# Designing a minibinder against anti-sigma B factor

The target is anti-sigma B factor from Thalassobacter, possibly a single domain of the protein.

Target sequence: MSPQTLIDCAFPGTFAHVSDHLKKLQVELERNAVEPEPKDDILIVLAELLNNIVEHGYCASGKGNIHLTVHAHKRPDKNAVYIRTVDQGPPVPADALIGASLPSLTKDIQDMPEGGFGWFMIHTLTDSINYERIDDENRFTCCVGF

Starting binder sequence: DDIEELKGLFITLLDIAVLVLNGIVDEATVTSEEGTVLKVSRNEDGNLVLSAIMNGEEKIATAESNADEDIMRAAIKILKFMRIQMIFFR

Structure prediction before any mutation:
Amino acid sequence: MSPQTLIDCAFPGTFAHVSDHLKKLQVELERNAVEPEPKDDILIVLAELLNNIVEHGYCASGKGNIHLTVHAHKRPDKNAVYIRTVDQGPPVPADALIGASLPSLTKDIQDMPEGGFGWFMIHTLTDSINYERIDDENRFTCCVGF
Amino acid sequence: DDIEELKGLFITLLDIAVLVLNGIVDEATVTSEEGTVLKVSRNEDGNLVLSAIMNGEEKIATAESNADEDIMRAAIKILKFMRIQMIFFR
Repeated sequence: MSPQTLIDCAFPGTFAHVSDHLKKLQVELERNAVEPEPKDDILIVLAELLNNIVEHGYCASGKGNIHLTVHAHKRPDKNAVYIRTVDQGPPVPADALIGASLPSLTKDIQDMPEGGFGWFMIHTLTDSINYERIDDENRFTCCVGF
Repeated sequence: DDIEELKGLFITLLDIAVLVLNGIVDEATVTSEEGTVLKVSRNEDGNLVLSAIMNGEEKIATAESNADEDIMRAAIKILKFMRIQMIFFR
């Protein structure tokens, strides 16, 4: 099965460009008939990934770029979307990547490390998260199956 | 910011779900400073019904049972709804 590229582009790491590319991905997912629930999951995962890069990787500088690639894999037994981001910010701290297990109804969320709620959402909505630090770049790959 | 607001809303939703689950109240409704309305009640089968109103839109999620895992799955549906509202409709 050949994957279909929905997005492959680079843009400045600013919140305005993040918003623009979330709207672009929404259009591409709708054009490709992705159902509302996995569409929302994919958009939330991308929002948290991109916001983390802008806030933690580039801070107020606004000078770095993000390379975003989104591929759809349609298979007879299961569909998947792969989200890949590349940035040149500092390495992501290990404690920021800690996924929450399913919490108790009231307590574990308050104990999350700084920034951890965004990562909790990413872990909850994805089948897999892969992080590499190579050649002074952060490289994330997230898979959303459906 | 939006993520801290979302975290606070999710904690509040779970807190009122616990109040209804334990029978402390029959239903609970909380309105945030930003105007989001969170509600938990029970349906005719006694299962928790969770809802949020944000930006004039409502999402309702019913737990398949009152097991913690099923209440959490319903709460995550509400969380996803609220995050999408924040991303696209603010």

Every structure and effect described here is a computed prediction, and none rests on a binding measurement.

## The binder's sheet and paired helices

The first variant, K39H, is predicted to leave binding essentially unchanged. Position 39 lies on strand 2 of the binder, where neither lysine nor histidine keeps a lasting contact with the target. The starting sequence remains the working design, the one on which each new mutation is made.

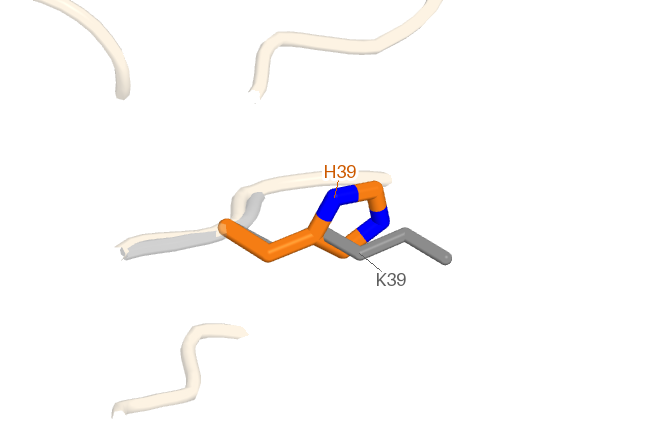
K39H, with the old side chain in gray and the new one in orange; target residues, blue in other close-ups, are too distant to be drawn. The close-ups each come from a single predicted structure, whose polar contacts are dashed; the text counts only contacts that most of the models share.

K80E, on helix 2, is predicted to weaken binding and is discarded. The lysine forms salt bridges with target E37 and D41 while resting against target I44 and L125. Glutamate keeps the nonpolar contacts but puts a negative charge beside D41, and binder I87 also loses touch with target I44. Exchanging attraction for repulsion at an acidic patch is the likely cost.

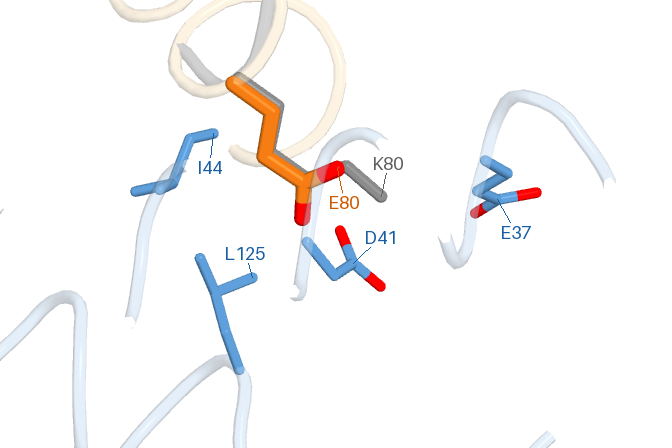
K80E with target E37, D41, I44 and L125.

The variant I76N is expected to reduce affinity, so isoleucine stays. This helix 2 residue lies against target T124, whereas asparagine only grazes target L102. Elsewhere, binder K7 gains a hydrogen bond to the backbone of target M112, and binder D68 parts from target L105. A polar amide is probably a poor substitute for a branched hydrocarbon on this surface.

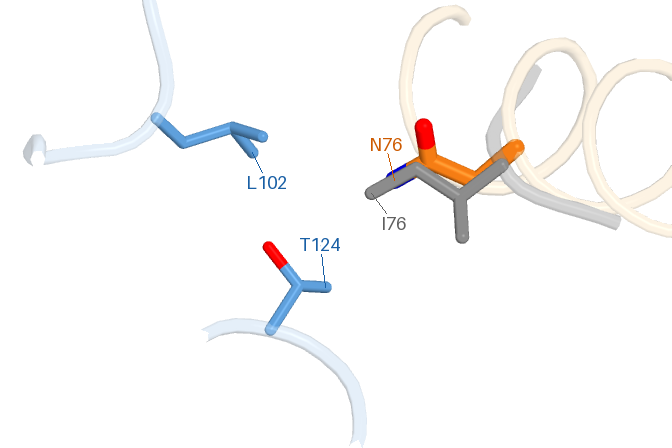
I76N with target L102 and T124.

On helix 1, L14M is predicted to be harmless but brings no advantage. Leucine lightly brushes target L105 and I109, and the more flexible methionine settles against L105. Trading one hydrophobic side chain for another of similar volume seems to matter little here, and the working design keeps L14.

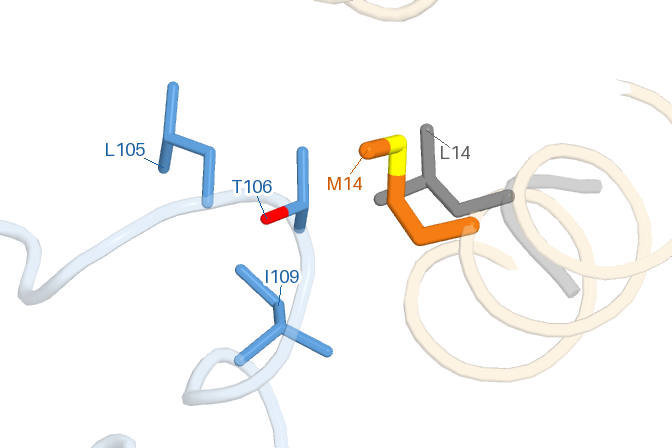
L14M with target L105, T106 and I109.

The K80R variant is predicted to bind more weakly and is set aside. Arginine preserves the salt bridges from helix 2 to target E37 and D41, still meets target I44 and L125, and adds packing against E37. These contacts do not explain the loss. Even a mutation that conserves charge need not be neutral.

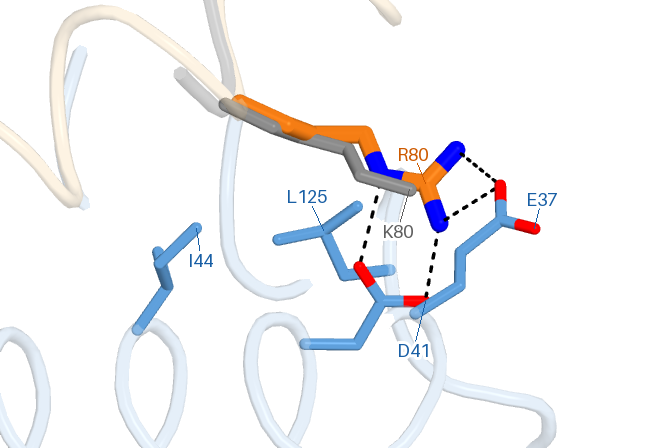
K80R with target E37, D41, I44 and L125.

D68E, early in helix 2, has little effect on predicted affinity and is not adopted. Aspartate touches target L105, while the longer glutamate also reaches target S104 and forms a hydrogen bond to the L105 backbone. Binder K80, however, loses its salt bridge with target E37, which may offset the local gain.

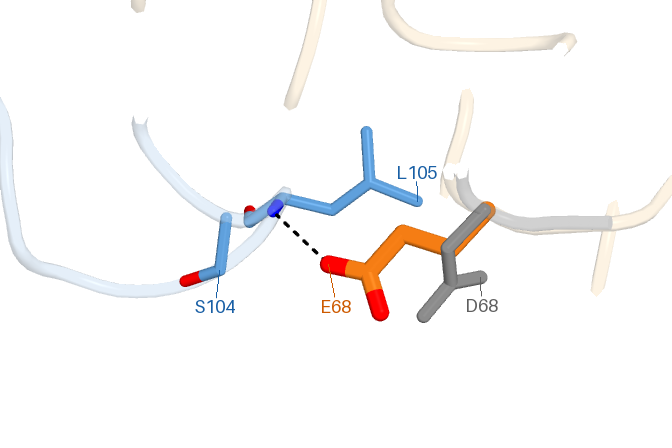
D68E with target S104 and L105.

## The C-terminal end of helix 2

I87V is predicted to be harmful, and the working design keeps isoleucine. That side chain sits against I44 and A47 on a target helix. Valine is one carbon smaller and may not reach as well, but the variant cannot be placed reliably on the target, so this explanation is tentative.

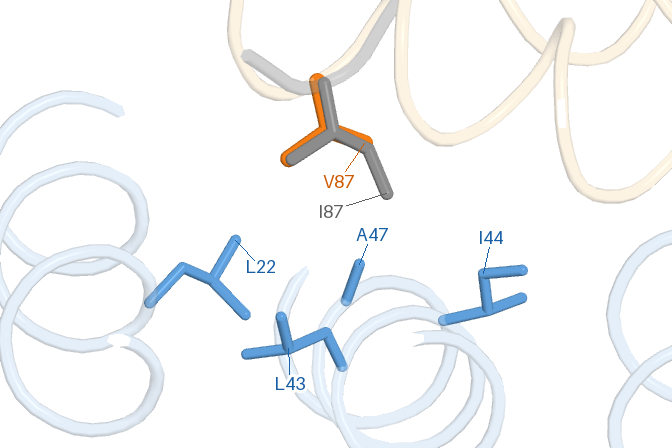
I87V with target L22, L43, I44 and A47.

One helical turn earlier, I84F is expected to reduce affinity and is dropped. Isoleucine fits against target D40 and I44. A rigid aromatic ring might be too bulky for that space, although the modelled complex is too uncertain to show where the phenylalanine goes.

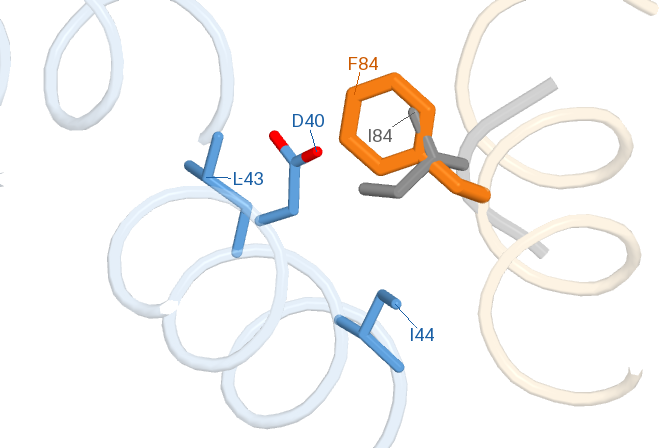
I84F with target D40, L43 and I44.

With I84R, the binder is predicted to bind more weakly, and I84 again stays. Arginine could in principle pair with target D40, but no dependable binding arrangement emerges to support that idea. A long, charged side chain may be unable to replace the compact packing of isoleucine against target D40 and I44.

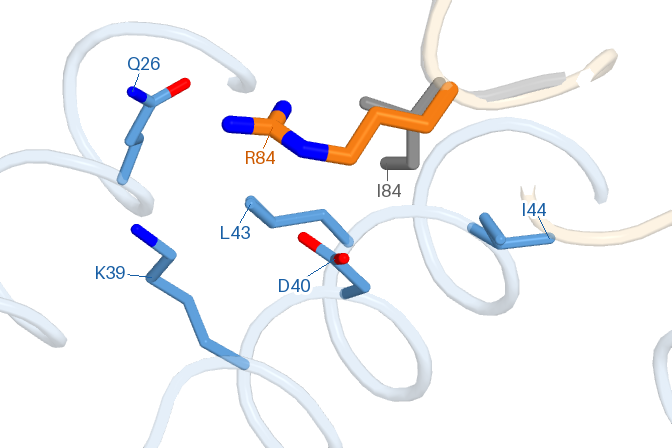
I84R with target Q26, K39, D40, L43 and I44.

## Helix 1 and the surface around target L105

K7R, on helix 1, is predicted to strengthen binding greatly. Lysine lies against target I109 and F117. Arginine keeps the F117 contact, leans on target Q110 and donates hydrogen bonds to the backbone of I109 and Q110, although binder M72 loses contact with target L105. The flat guanidinium group carries several hydrogen bond donors and is well suited to exposed backbone carbonyls, which plausibly accounts for the gain. The K7R variant becomes the working design.

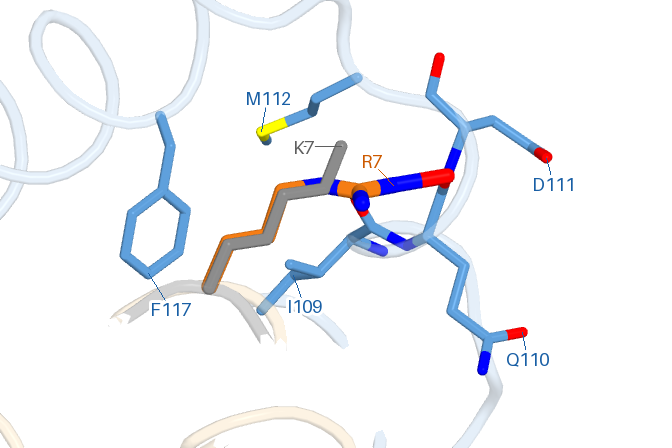
K7R with target I109, Q110, D111, M112 and F117.

Adding L19D is expected to enhance affinity. Neither leucine nor aspartate at this helix 1 position makes a persistent contact with the target, so any effect appears to be indirect. Binder R7 gains a hydrogen bond to the backbone of target P113 and packs against P113 and E114, while binder F10 separates from target I109. The contacts do not reveal how position 19 would cause these shifts. The mutation is kept, making the working design K7R/L19D.

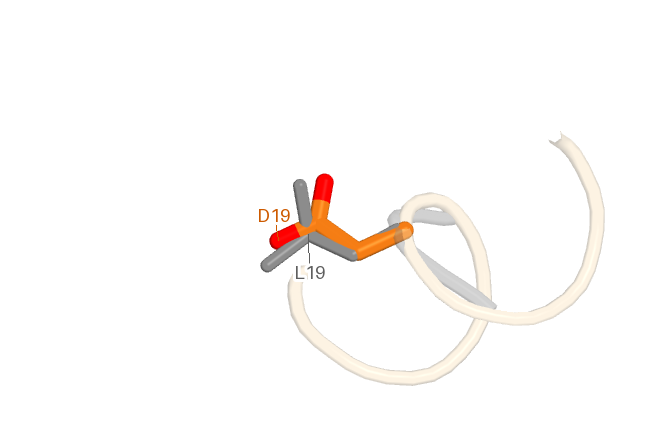
L19D, with no target residue near enough to be drawn.

When D68E is made in this new background, predicted binding stays about the same. As before, glutamate extends the helix 2 contact from target L105 to S104 and adds a hydrogen bond to the L105 backbone. This time no loss appears elsewhere, which suggests that the added contacts are themselves worth little. D68 is retained.

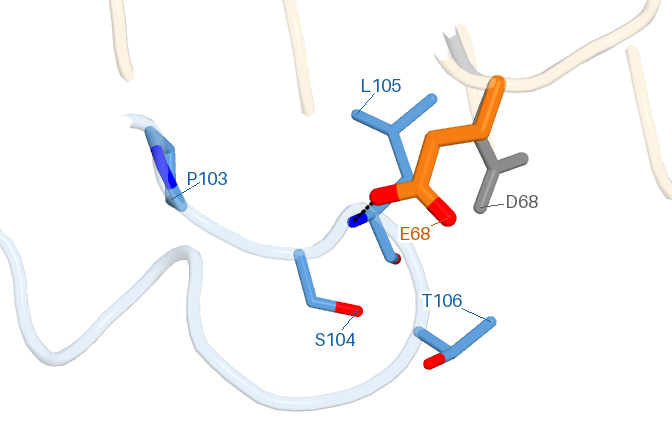
D68E with target P103, S104, L105 and T106.

N22R is predicted to be neutral and is not carried forward. Asparagine, late in helix 1, has no stable contact with the target, and arginine only skims target L105 and T106. Such a glancing approach by a flexible side chain probably contributes little.

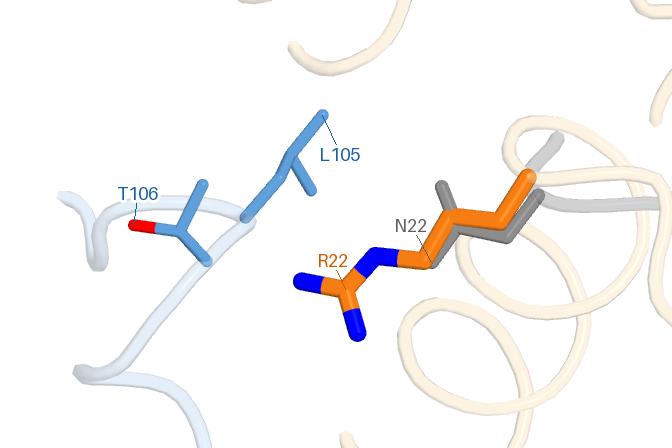
N22R with target L105 and T106.

The L14V variant is expected to bind about as tightly as the working design, which keeps leucine. In this background L14 rests on target L105 and I109, and valine does the same. Binder E4 picks up a contact with target E114, and binder F10 regains target I109, without evident benefit. Together with L14M, this suggests that position 14 accepts hydrophobic side chains of several shapes.

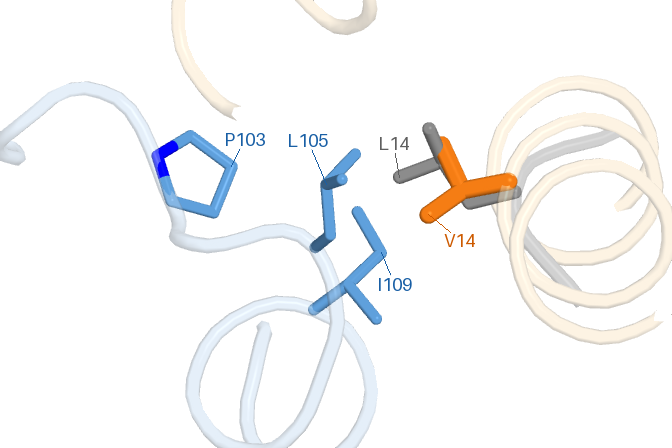
L14V with target P103, L105 and I109.

## The periphery and the face of helix 2

F89Y, in the binder's C-terminal loop, makes no appreciable difference to predicted binding. Phenylalanine does not engage the target consistently, and tyrosine, with its added hydroxyl, just reaches target Q26. The salt bridge between binder K80 and target E37 disappears with no clear penalty. The mutation is left out.

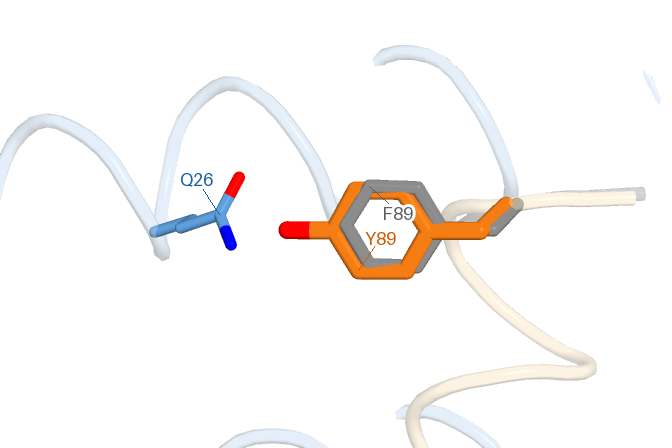
F89Y with target Q26.

On strand 4, E57V is predicted to be harmless. Neither glutamate nor valine holds a contact with the target, so removing the charge has no obvious way to alter the interface. With nothing gained, the working design keeps E57.

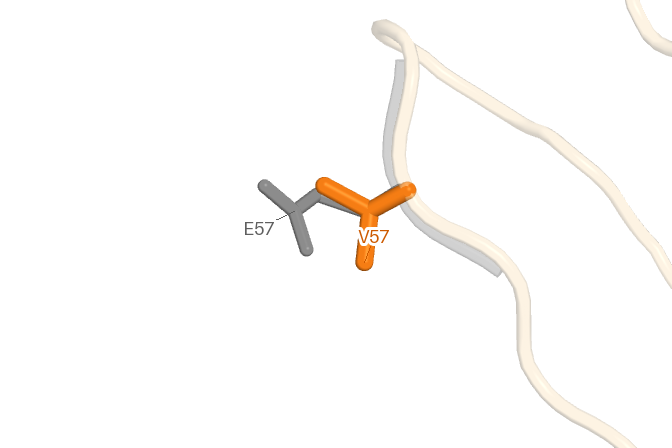
E57V, with no target residue within drawing range.

Affinity is expected to hold steady with K77E, which is not adopted. This helix 2 lysine makes only marginal contact with target E37. Glutamate brings a like charge near that residue, and binder I76 loses its contact with target L102. The charge reversal is tolerated better than K80E, perhaps because K77 has no salt bridge to lose.

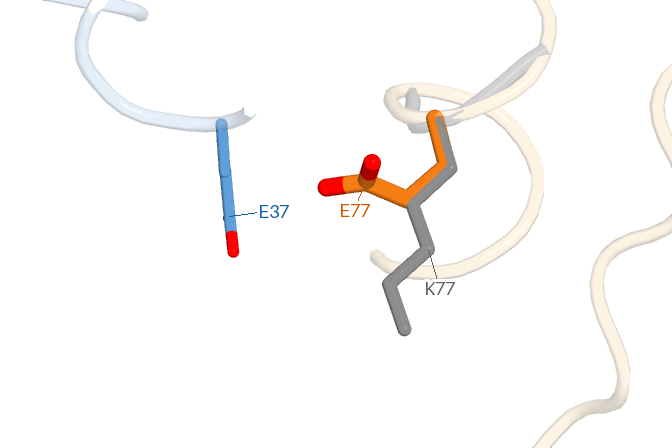
K77E with target E37.

I84N is predicted to weaken binding severely and is rejected. Where isoleucine presses against target D40 and I44, asparagine hardly meets either. The losses extend further: binder F88 leaves target K23 and Q26, and binder I11 leaves target I109. Since aromatic, charged and small polar replacements all fare worse, position 84 appears to depend on both the shape and the nonpolar character of isoleucine.

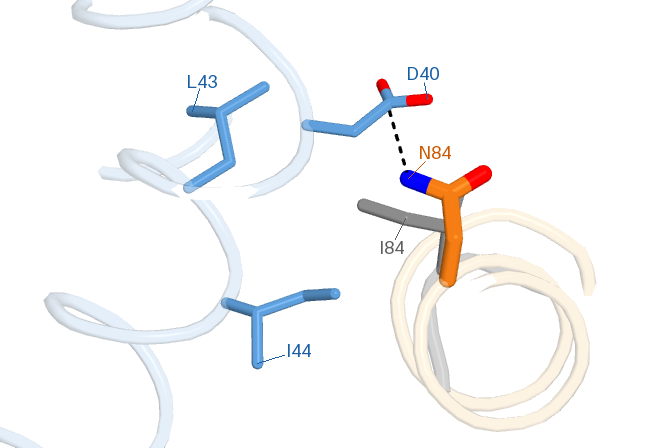
I84N with target D40, L43 and I44.

I87L is predicted to neither strengthen nor weaken binding, and I87 stays. Leucine covers target I44 and A47 just as isoleucine does. The two residues have the same volume but branch differently, so the comparison with I87V suggests that sufficient size matters more here than the position of the branch.

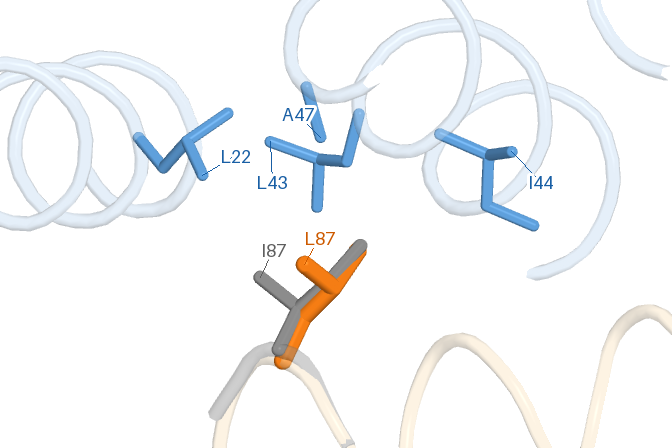
I87L with target L22, L43, I44 and A47.

## The interface as a whole

The best design overall is K7R/L19D. It is predicted to bind much more tightly than the starting binder, and its interface is modelled with confidence.

Final binder sequence: DDIEELRGLFITLLDIAVDVLNGIVDEATVTSEEGTVLKVSRNEDGNLVLSAIMNGEEKIATAESNADEDIMRAAIKILKFMRIQMIFFR

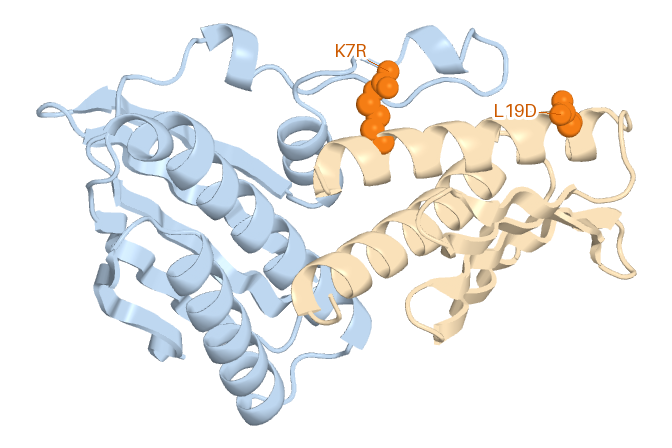
The final complex, with the target in pale blue, the binder in pale orange and the side chains changed by K7R/L19D as orange spheres.

On binder helix 1, the predictions favor arginine at position 7, within reach of the target backbone. Its partners vary between models, and in the final complex it forms hydrogen bonds to target M112 and P113. Around it, nonpolar binder residues I3, L6 and F10, joined by L79 from helix 2, gather on target F117, while binder I11 meets target I109 and M112. Binder L14, V18, I71 and M72 surround target L105. Of these nonpolar positions only 14 is varied, so support for the others comes from their contacts alone. Aspartate is favored over leucine at position 19, for reasons that remain unclear.

On binder helix 2, the predictions favor isoleucine over a polar residue at 76, lysine at 80 facing target E37 and D41, isoleucine at 84, and isoleucine or leucine at 87. Binder R83 pairs with target E48, and binder F88 lies against target L22, K23, Q26 and L43, although neither is mutated. The changes to avoid are glutamate or arginine at 80, asparagine at 76 and especially at 84, a bulky or charged replacement at 84, and a smaller side chain at 87. Mutations at binder positions 22, 39, 57, 68, 77 and 89 make little predicted difference, even when they add a contact.